# Substitutions in an antibody Fv against a Bacteroidales DUF3791 protein

The target was a DUF3791 domain-containing protein from Bacteroidales, possibly a single domain of it: MDLEINDKNLYLLLPGKVSRMVQIYSHEYNIPIIEALKRFYLSDTYKKLADETTKLWHYGAVALYQEFIDELKNKENENGNK

The starting binder was an antibody Fv: VH: EVQLQESGTELVKPGASVKISCKASGYTSIDYLMHWVKQRPEQGLEWIGYISMKNLNTKYNEKFKVKATLTADQSSSTAYMQLNSLTSEDSAVYFCKRHDQLKLSPEYWGQGTTLTVSS VL: DIELTQSPSSLSASLGGKVTITCKASQDINDFLGWYQHKPGKGPRLLIHYTVLLEPGIPSRFRGSGSGRDYSFSISNLEGGDIATYYCLQKYQSYTFGGGTKLEIK

Backbone model:
Amino acid sequence: MDLEINDKNLYLLLPGKVSRMVQIYSHEYNIPIIEALKRFYLSDTYKKLADETTKLWHYGAVALYQEFIDELKNKENENGNK
Amino acid sequence: EVQLQESGTELVKPGASVKISCKASGYTSIDYLMHWVKQRPEQGLEWIGYISMKNLNTKYNEKFKVKATLTADQSSSTAYMQLNSLTSEDSAVYFCKRHDQLKLSPEYWGQGTTLTVSS
Amino acid sequence: DIELTQSPSSLSASLGGKVTITCKASQDINDFLGWYQHKPGKGPRLLIHYTVLLEPGIPSRFRGSGSGRDYSFSISNLEGGDIATYYCLQKYQSYTFGGGTKLEIK
């Protein structure tokens, strides 16, 4: 899914949990908000969130952020930390 | 593994300048910030500023904006901090710290550089 | 500038015990607070970011909590390896460390 999002409309187009989670990621890692959003939407964590059977939609923003961060760390280890 | 190697201990006179280096080795990208932190026994830790290794943009703690100048050599993965007009208040251990922007990596810290300013 | 008042400045505790360190900000920092461990001869080590989130490899006996201006950090089941100075750090605006808490274990 290709989304055209800017910093003015992010809050209006996303569920509050996703918006808050992406803002935490962006701020903690000093990453532009649009790039942080793109990385999240390409993640397995997003795929799970979009699948109602996983029940990740019950997670708060911090729990969702933790899931996303854990995914990034695991993928970095699988690549051998080149 | 990523390692940060700082330049050696310095003993300098008041009024002089010094340039401390921090070289990253191991597998590295340039998509990270190099931070600098001052440690004094009675004062604890103070953040000085950072330089982006990708685009060389800097940000400074206002307290250090005149005292410190941050630069980098991207080709050698080396960050530098120059401290000017040294006084005894500048005697401290100085650490560099790597903070990656593109990947979730652990923070990496240098071993520290001890600067002693005395006459 | 955001100031962090960290308390106490020093602690002494027993093996297996629990300690609590507090950090009060001069303004709301929206949970953008971390906790560092610093041992002599080594660089500081990040233990907790965003108030509550443990870094990889940090055991759950380390805990963070708080919100707004008031934050806490605790260590349970104290071990000799926990002897260190601990610092809070805010990264809401710029970067400010607390004054530090020196932990000794008897």

H: and L: mark the binder's heavy and light chains, and target residues have no prefix. Numbering is sequential along each chain and follows no antibody scheme. Every structure and binding effect described here was predicted by computation, not measured.

## The site

The site was mostly helical, with one stretch around I24, H27, E28 and Y29, another running from V62 past E76, and N30 and I31 in a loop.

In the starting model, L:F32 lay against I24, H27 and E28, while L:K91 formed a salt bridge with E28. L:H49, L:Y50 and L:L53 together covered I24, E28, V62 and Y65. CDR-H3 reached Y29, N30, R39, I69 and E76, and both H:L33 and H:Y50 met N30.

Each candidate was made from the best design so far, called the reference, and compared with it.

## Candidate 1: L:Y50->W

L:Y50->W in CDR-L2 was predicted to diminish binding sharply. The tyrosine had rested on the hydrophobic I24 and V62, whereas the tryptophan variant could not be placed reliably on the target. The larger ring may not have fitted there. The starting design remained the reference.

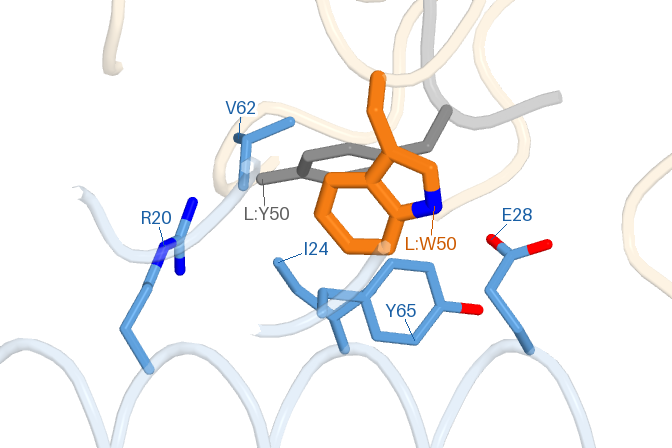
L:Y50->W near R20, I24, E28, V62 and Y65, with the old side chain gray, the new one orange and target residues blue. Each close-up shows one of several predicted models, with close polar atoms joined by dashes; the discussion ignores those that don't recur across predictions.

## Candidate 2: L:L53->I

Computed binding went up with L:L53->I, also in CDR-L2. Leucine had touched V62 and Y65, and isoleucine lay against Y65 and Q66. Branching closer to the backbone may have suited this helix surface, even though H:Y50 lost its hydrogen bond to N30. This candidate became the reference.

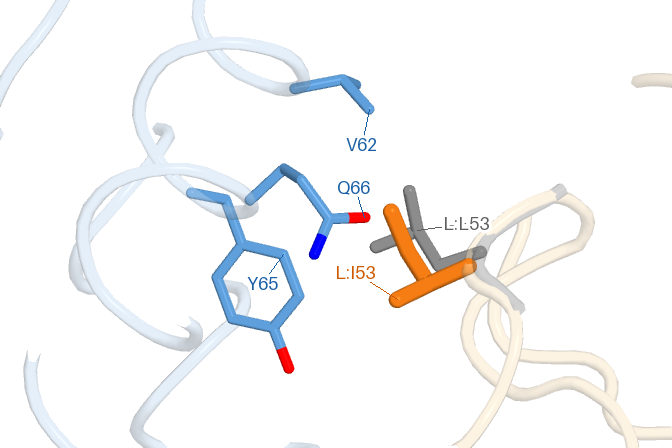
L:L53->I beside target residues V62, Y65 and Q66.

## Candidate 3: H:T28->S

H:T28->S in CDR-H1 was predicted to be neutral. Neither residue made lasting contact with the target, so the missing methyl group probably mattered little. The substitution was not kept.

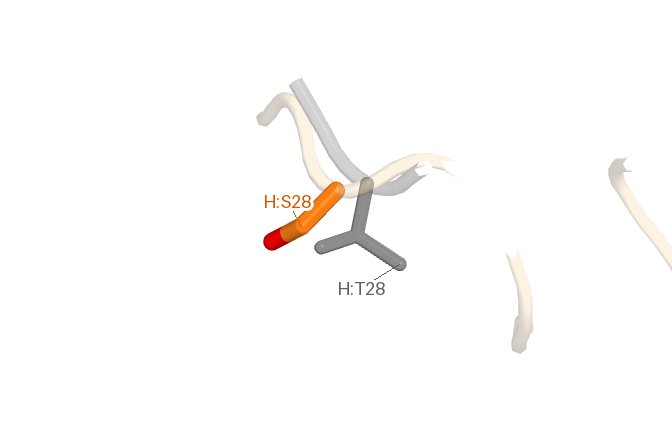
H:T28->S, with no target residue near enough to be drawn.

## Candidate 4: H:H99->L

In CDR-H3, H:H99->L was predicted to boost binding. Both side chains lay against Y29, so the partner was unchanged. A nonpolar leucine may have matched that aromatic ring better than histidine, whose polar nitrogens are costly to shield from water. The leucine was carried forward.

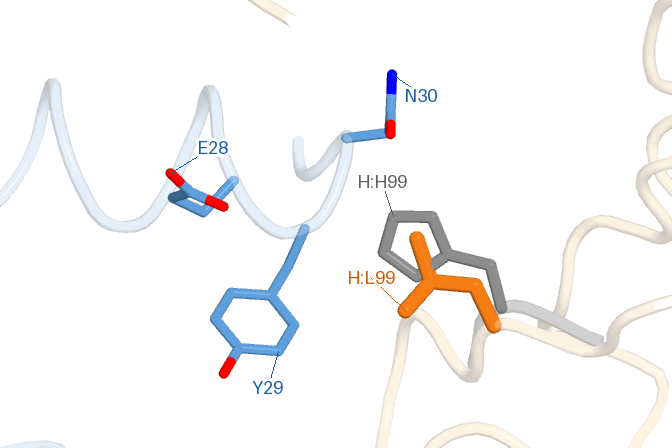
H:H99->L with target residues E28, Y29 and N30.

## Candidate 5: H:K103->F

H:K103->F, further along CDR-H3, was computed to be favorable. Lysine had leaned on E76 without a salt bridge, and phenylalanine touched both K75 and E76. Charged residues have hydrocarbon stems, which plausibly gave the ring a surface to cover. The substitution joined the reference.

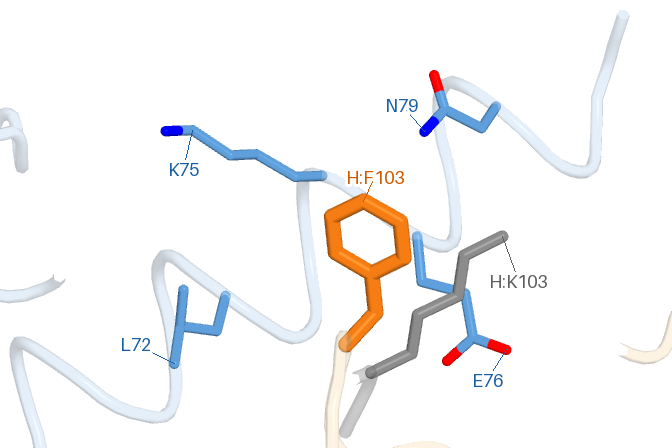
H:K103->F among target residues L72, K75, E76 and N79.

## Candidate 6: H:L33->P

Computed binding went down steeply with H:L33->P in CDR-H1. Proline still touched N30, as leucine had, but H:Q101 lost its backbone hydrogen bond to R39, H:F103 left K75, and H:L104 left Y25. New contacts between L:Y50 and E28 did not compensate. Proline restricts the backbone and may have shifted how the neighboring CDR-H3 met the target. Leucine was retained.

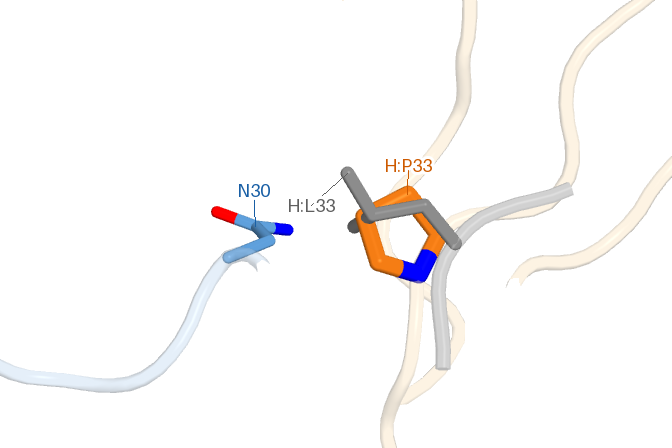
H:L33->P near N30, with the old binder laid onto the new pose.

## Candidate 7: H:S105->G

H:S105->G left computed binding about level. This CDR-H3 serine had hydrogen-bonded to E76 in the starting design, but in the current reference it only grazed that residue, as did glycine. Its hydroxyl apparently contributed little, and the reference stood.

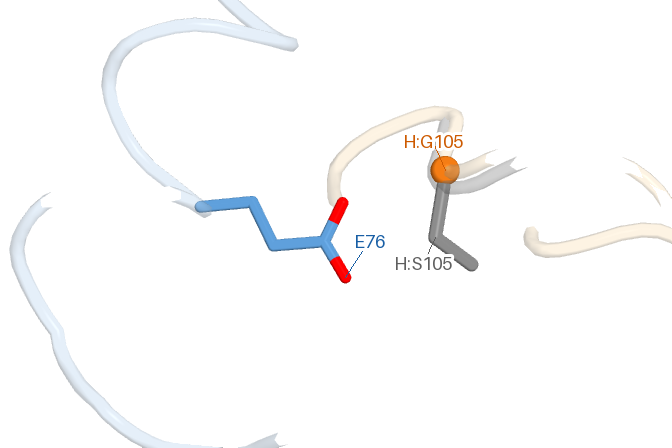
H:S105->G beside target residue E76.

## Candidate 8: H:L33->F

H:L33->F was predicted to be deleterious and was dropped. Phenylalanine kept the contact with N30, but hydrogen bonds from H:Q101 to the Y29 backbone and from L:Y95 to N30 disappeared. The bulkier ring may have pushed these polar partners out of alignment.

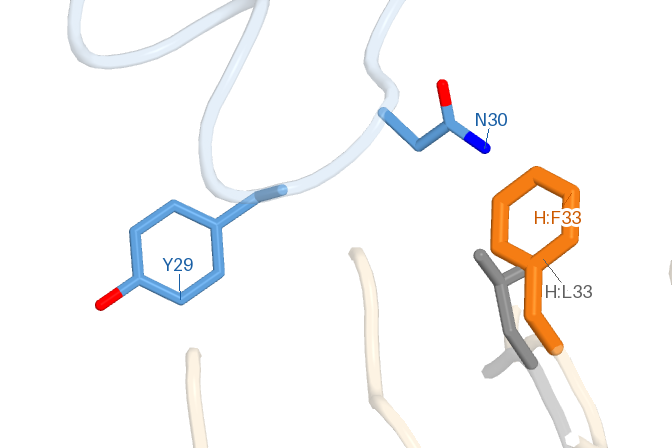
H:L33->F next to target residues Y29 and N30.

## Candidate 9: H:L33->H

H:L33->H was computed to be unfavorable, so leucine stayed. Histidine also touched N30, while elsewhere L:K91 no longer packed against E28. That change did not clearly explain the result, but the proline, phenylalanine and histidine variants together suggested that merely reaching N30 was not enough.

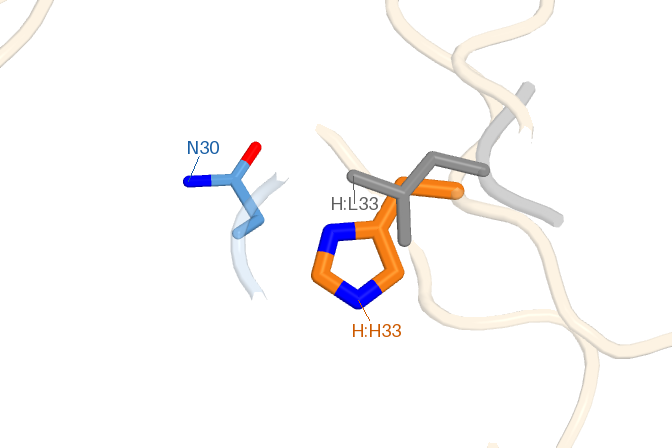
H:L33->H beside target residue N30.

## Candidate 10: L:Y50->K

L:Y50->K was predicted to be strongly deleterious. In this reference, the tyrosine hydrogen-bonded to R20 as well as covering I24 and V62. With lysine, no dependable bound arrangement emerged. Losing the ring and bringing a positive charge near R20 could both have contributed. The reference was unchanged.

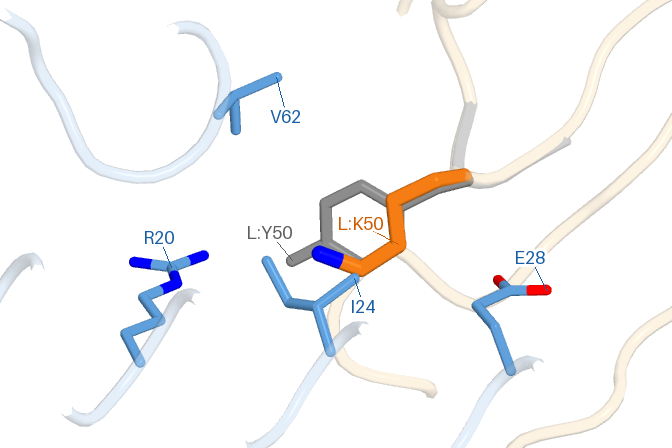
L:Y50->K near R20, I24, E28 and V62, with the variant laid onto the earlier design's pose.

## Candidate 11: L:D31->A

With L:D31->A in CDR-L1, computed binding hardly moved. Neither aspartate nor alanine engaged the target consistently, which suggested that the negative charge was dispensable. The alanine was not adopted.

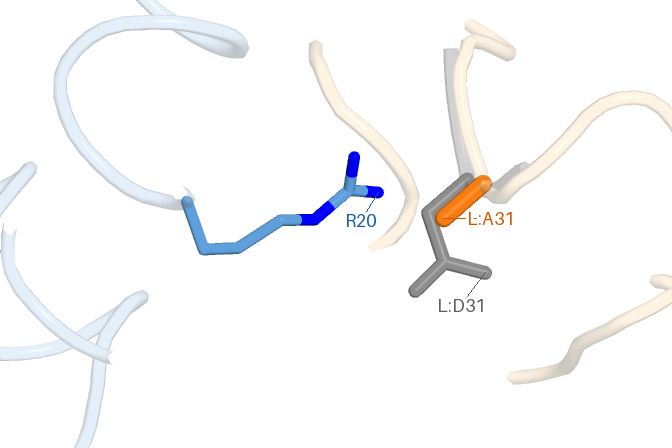
L:D31->A with target residue R20.

## Candidate 12: L:Y50->M

L:Y50->M was predicted to diminish binding greatly and was discarded. Methionine touched I24, E28 and Y65, but gave up the V62 contact and the hydrogen bond to R20. A flexible hydrophobic chain seemed a poor replacement for a rigid ring with a hydroxyl.

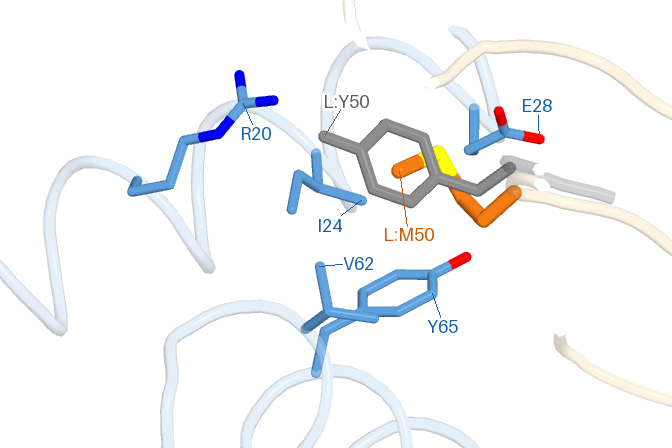
L:Y50->M among target residues R20, I24, E28, V62 and Y65.

## Candidate 13: L:P56->Y

The prediction for L:P56->Y in CDR-L2 was neutral. Proline had only brushed K73, and tyrosine found no stable partner. L:K91 lost its packing against E28 here too, so that loss alone probably did not account for the H:L33->H result. The reference kept proline.

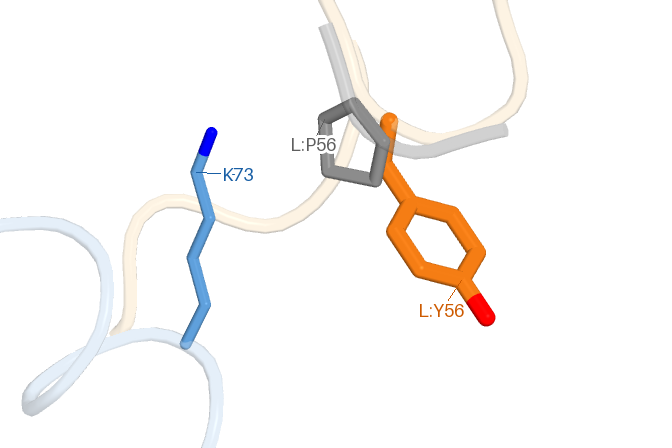
L:P56->Y near target residue K73.

## Candidate 14: H:Q101->V

H:Q101->V in CDR-H3 was computed to be highly unfavorable. Glutamine had hydrogen-bonded to the backbone of Y29 and N30, and through its own backbone to R39. Valine made only glancing contact with Y29, I31 and R39, and the bond from L:Y50 to R20 also vanished. Shorter and lacking a side-chain amide, valine probably could not anchor the loop. Glutamine was kept.

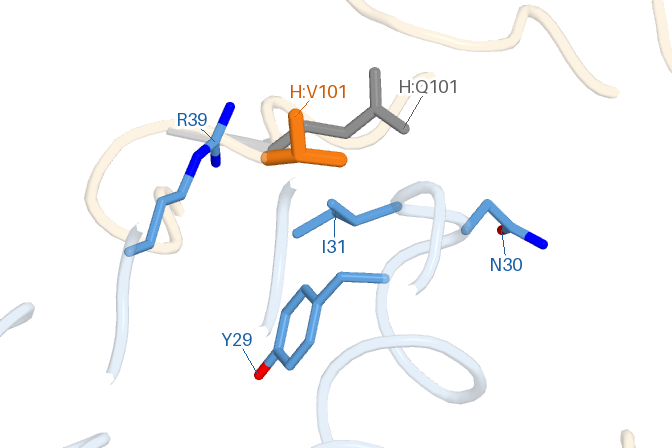
H:Q101->V with target residues Y29, N30, I31 and R39.

## Candidate 15: L:Y50->P

Computed binding went far down with L:Y50->P, and the reference held. The tyrosine's contacts with R20, I24 and V62 gave way to a complex too uncertain to interpret. Proline offers neither an aromatic face nor a hydroxyl, and it may also have distorted CDR-L2.

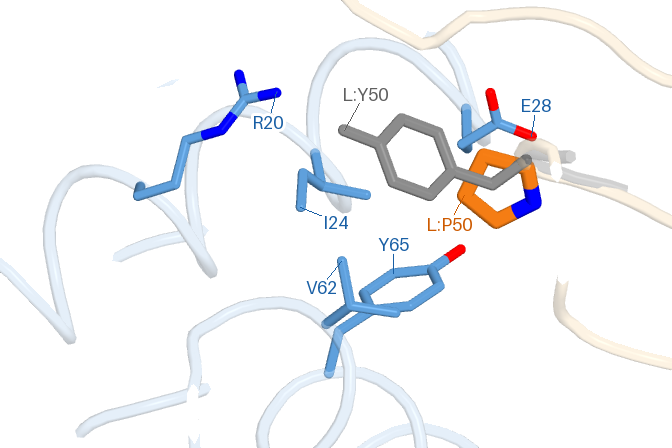
L:Y50->P with target residues R20, I24, E28, V62 and Y65.

## Candidate 16: H:S105->T

H:S105->T was predicted to leave binding essentially unchanged. Threonine sat against E76 more fully than serine had, but the added contact brought no evident benefit, and it was not carried forward.

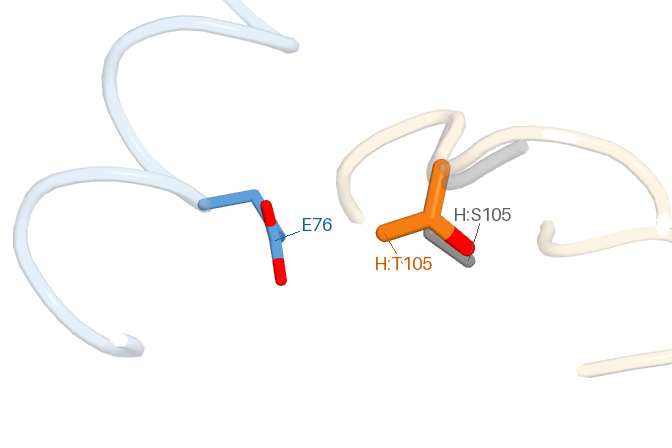
H:S105->T next to target residue E76.

## The resulting design

The best design was candidate 5, carrying L:L53->I + H:H99->L + H:K103->F. Together these substitutions were predicted to boost binding greatly over the start, and the interface was modelled with confidence.

Its sequence was: VH: EVQLQESGTELVKPGASVKISCKASGYTSIDYLMHWVKQRPEQGLEWIGYISMKNLNTKYNEKFKVKATLTADQSSSTAYMQLNSLTSEDSAVYFCKRLDQLFLSPEYWGQGTTLTVSS VL: DIELTQSPSSLSASLGGKVTITCKASQDINDFLGWYQHKPGKGPRLLIHYTVILEPGIPSRFRGSGSGRDYSFSISNLEGGDIATYYCLQKYQSYTFGGGTKLEIK

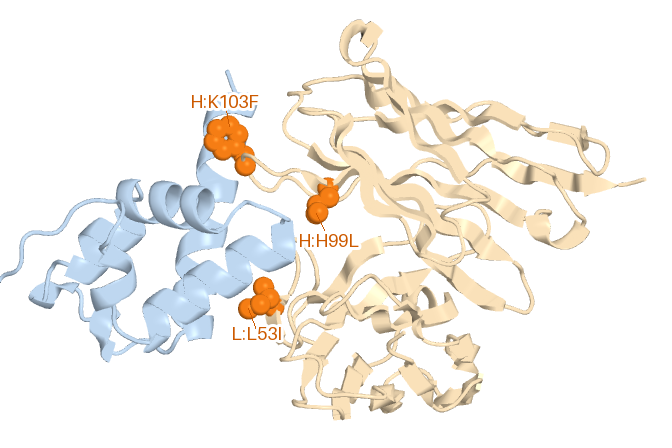
The whole final complex, with the target pale blue, the binder pale orange and side chains that differ from the start as orange spheres.

## What this target wants from a binder

The predictions favored keeping two anchors: tyrosine at L:50, covering I24 and V62 while bonding to R20, and glutamine at H:101, bonding to the backbone of Y29 and N30. They also preferred leucine at H:33, beside N30, to every alternative tried.

Computed gains came from hydrophobic side chains at positions already in contact: isoleucine at L:53 against Y65 and Q66, leucine at H:99 against Y29, and phenylalanine at H:103 against K75 and E76. The modelled interface also included H:L104 among Y25, Y29, I69, L72 and K73, with L:F32, L:H49, L:K91 and L:Y92 around H27 and E28, and L:Y95 at N30, although none of these was varied.

Substitutions at H:28, H:105, L:31 and L:56 made little predicted difference. The changes to avoid, by these predictions, were tryptophan, lysine, methionine or proline at L:50, valine at H:101, and phenylalanine, histidine or especially proline at H:33.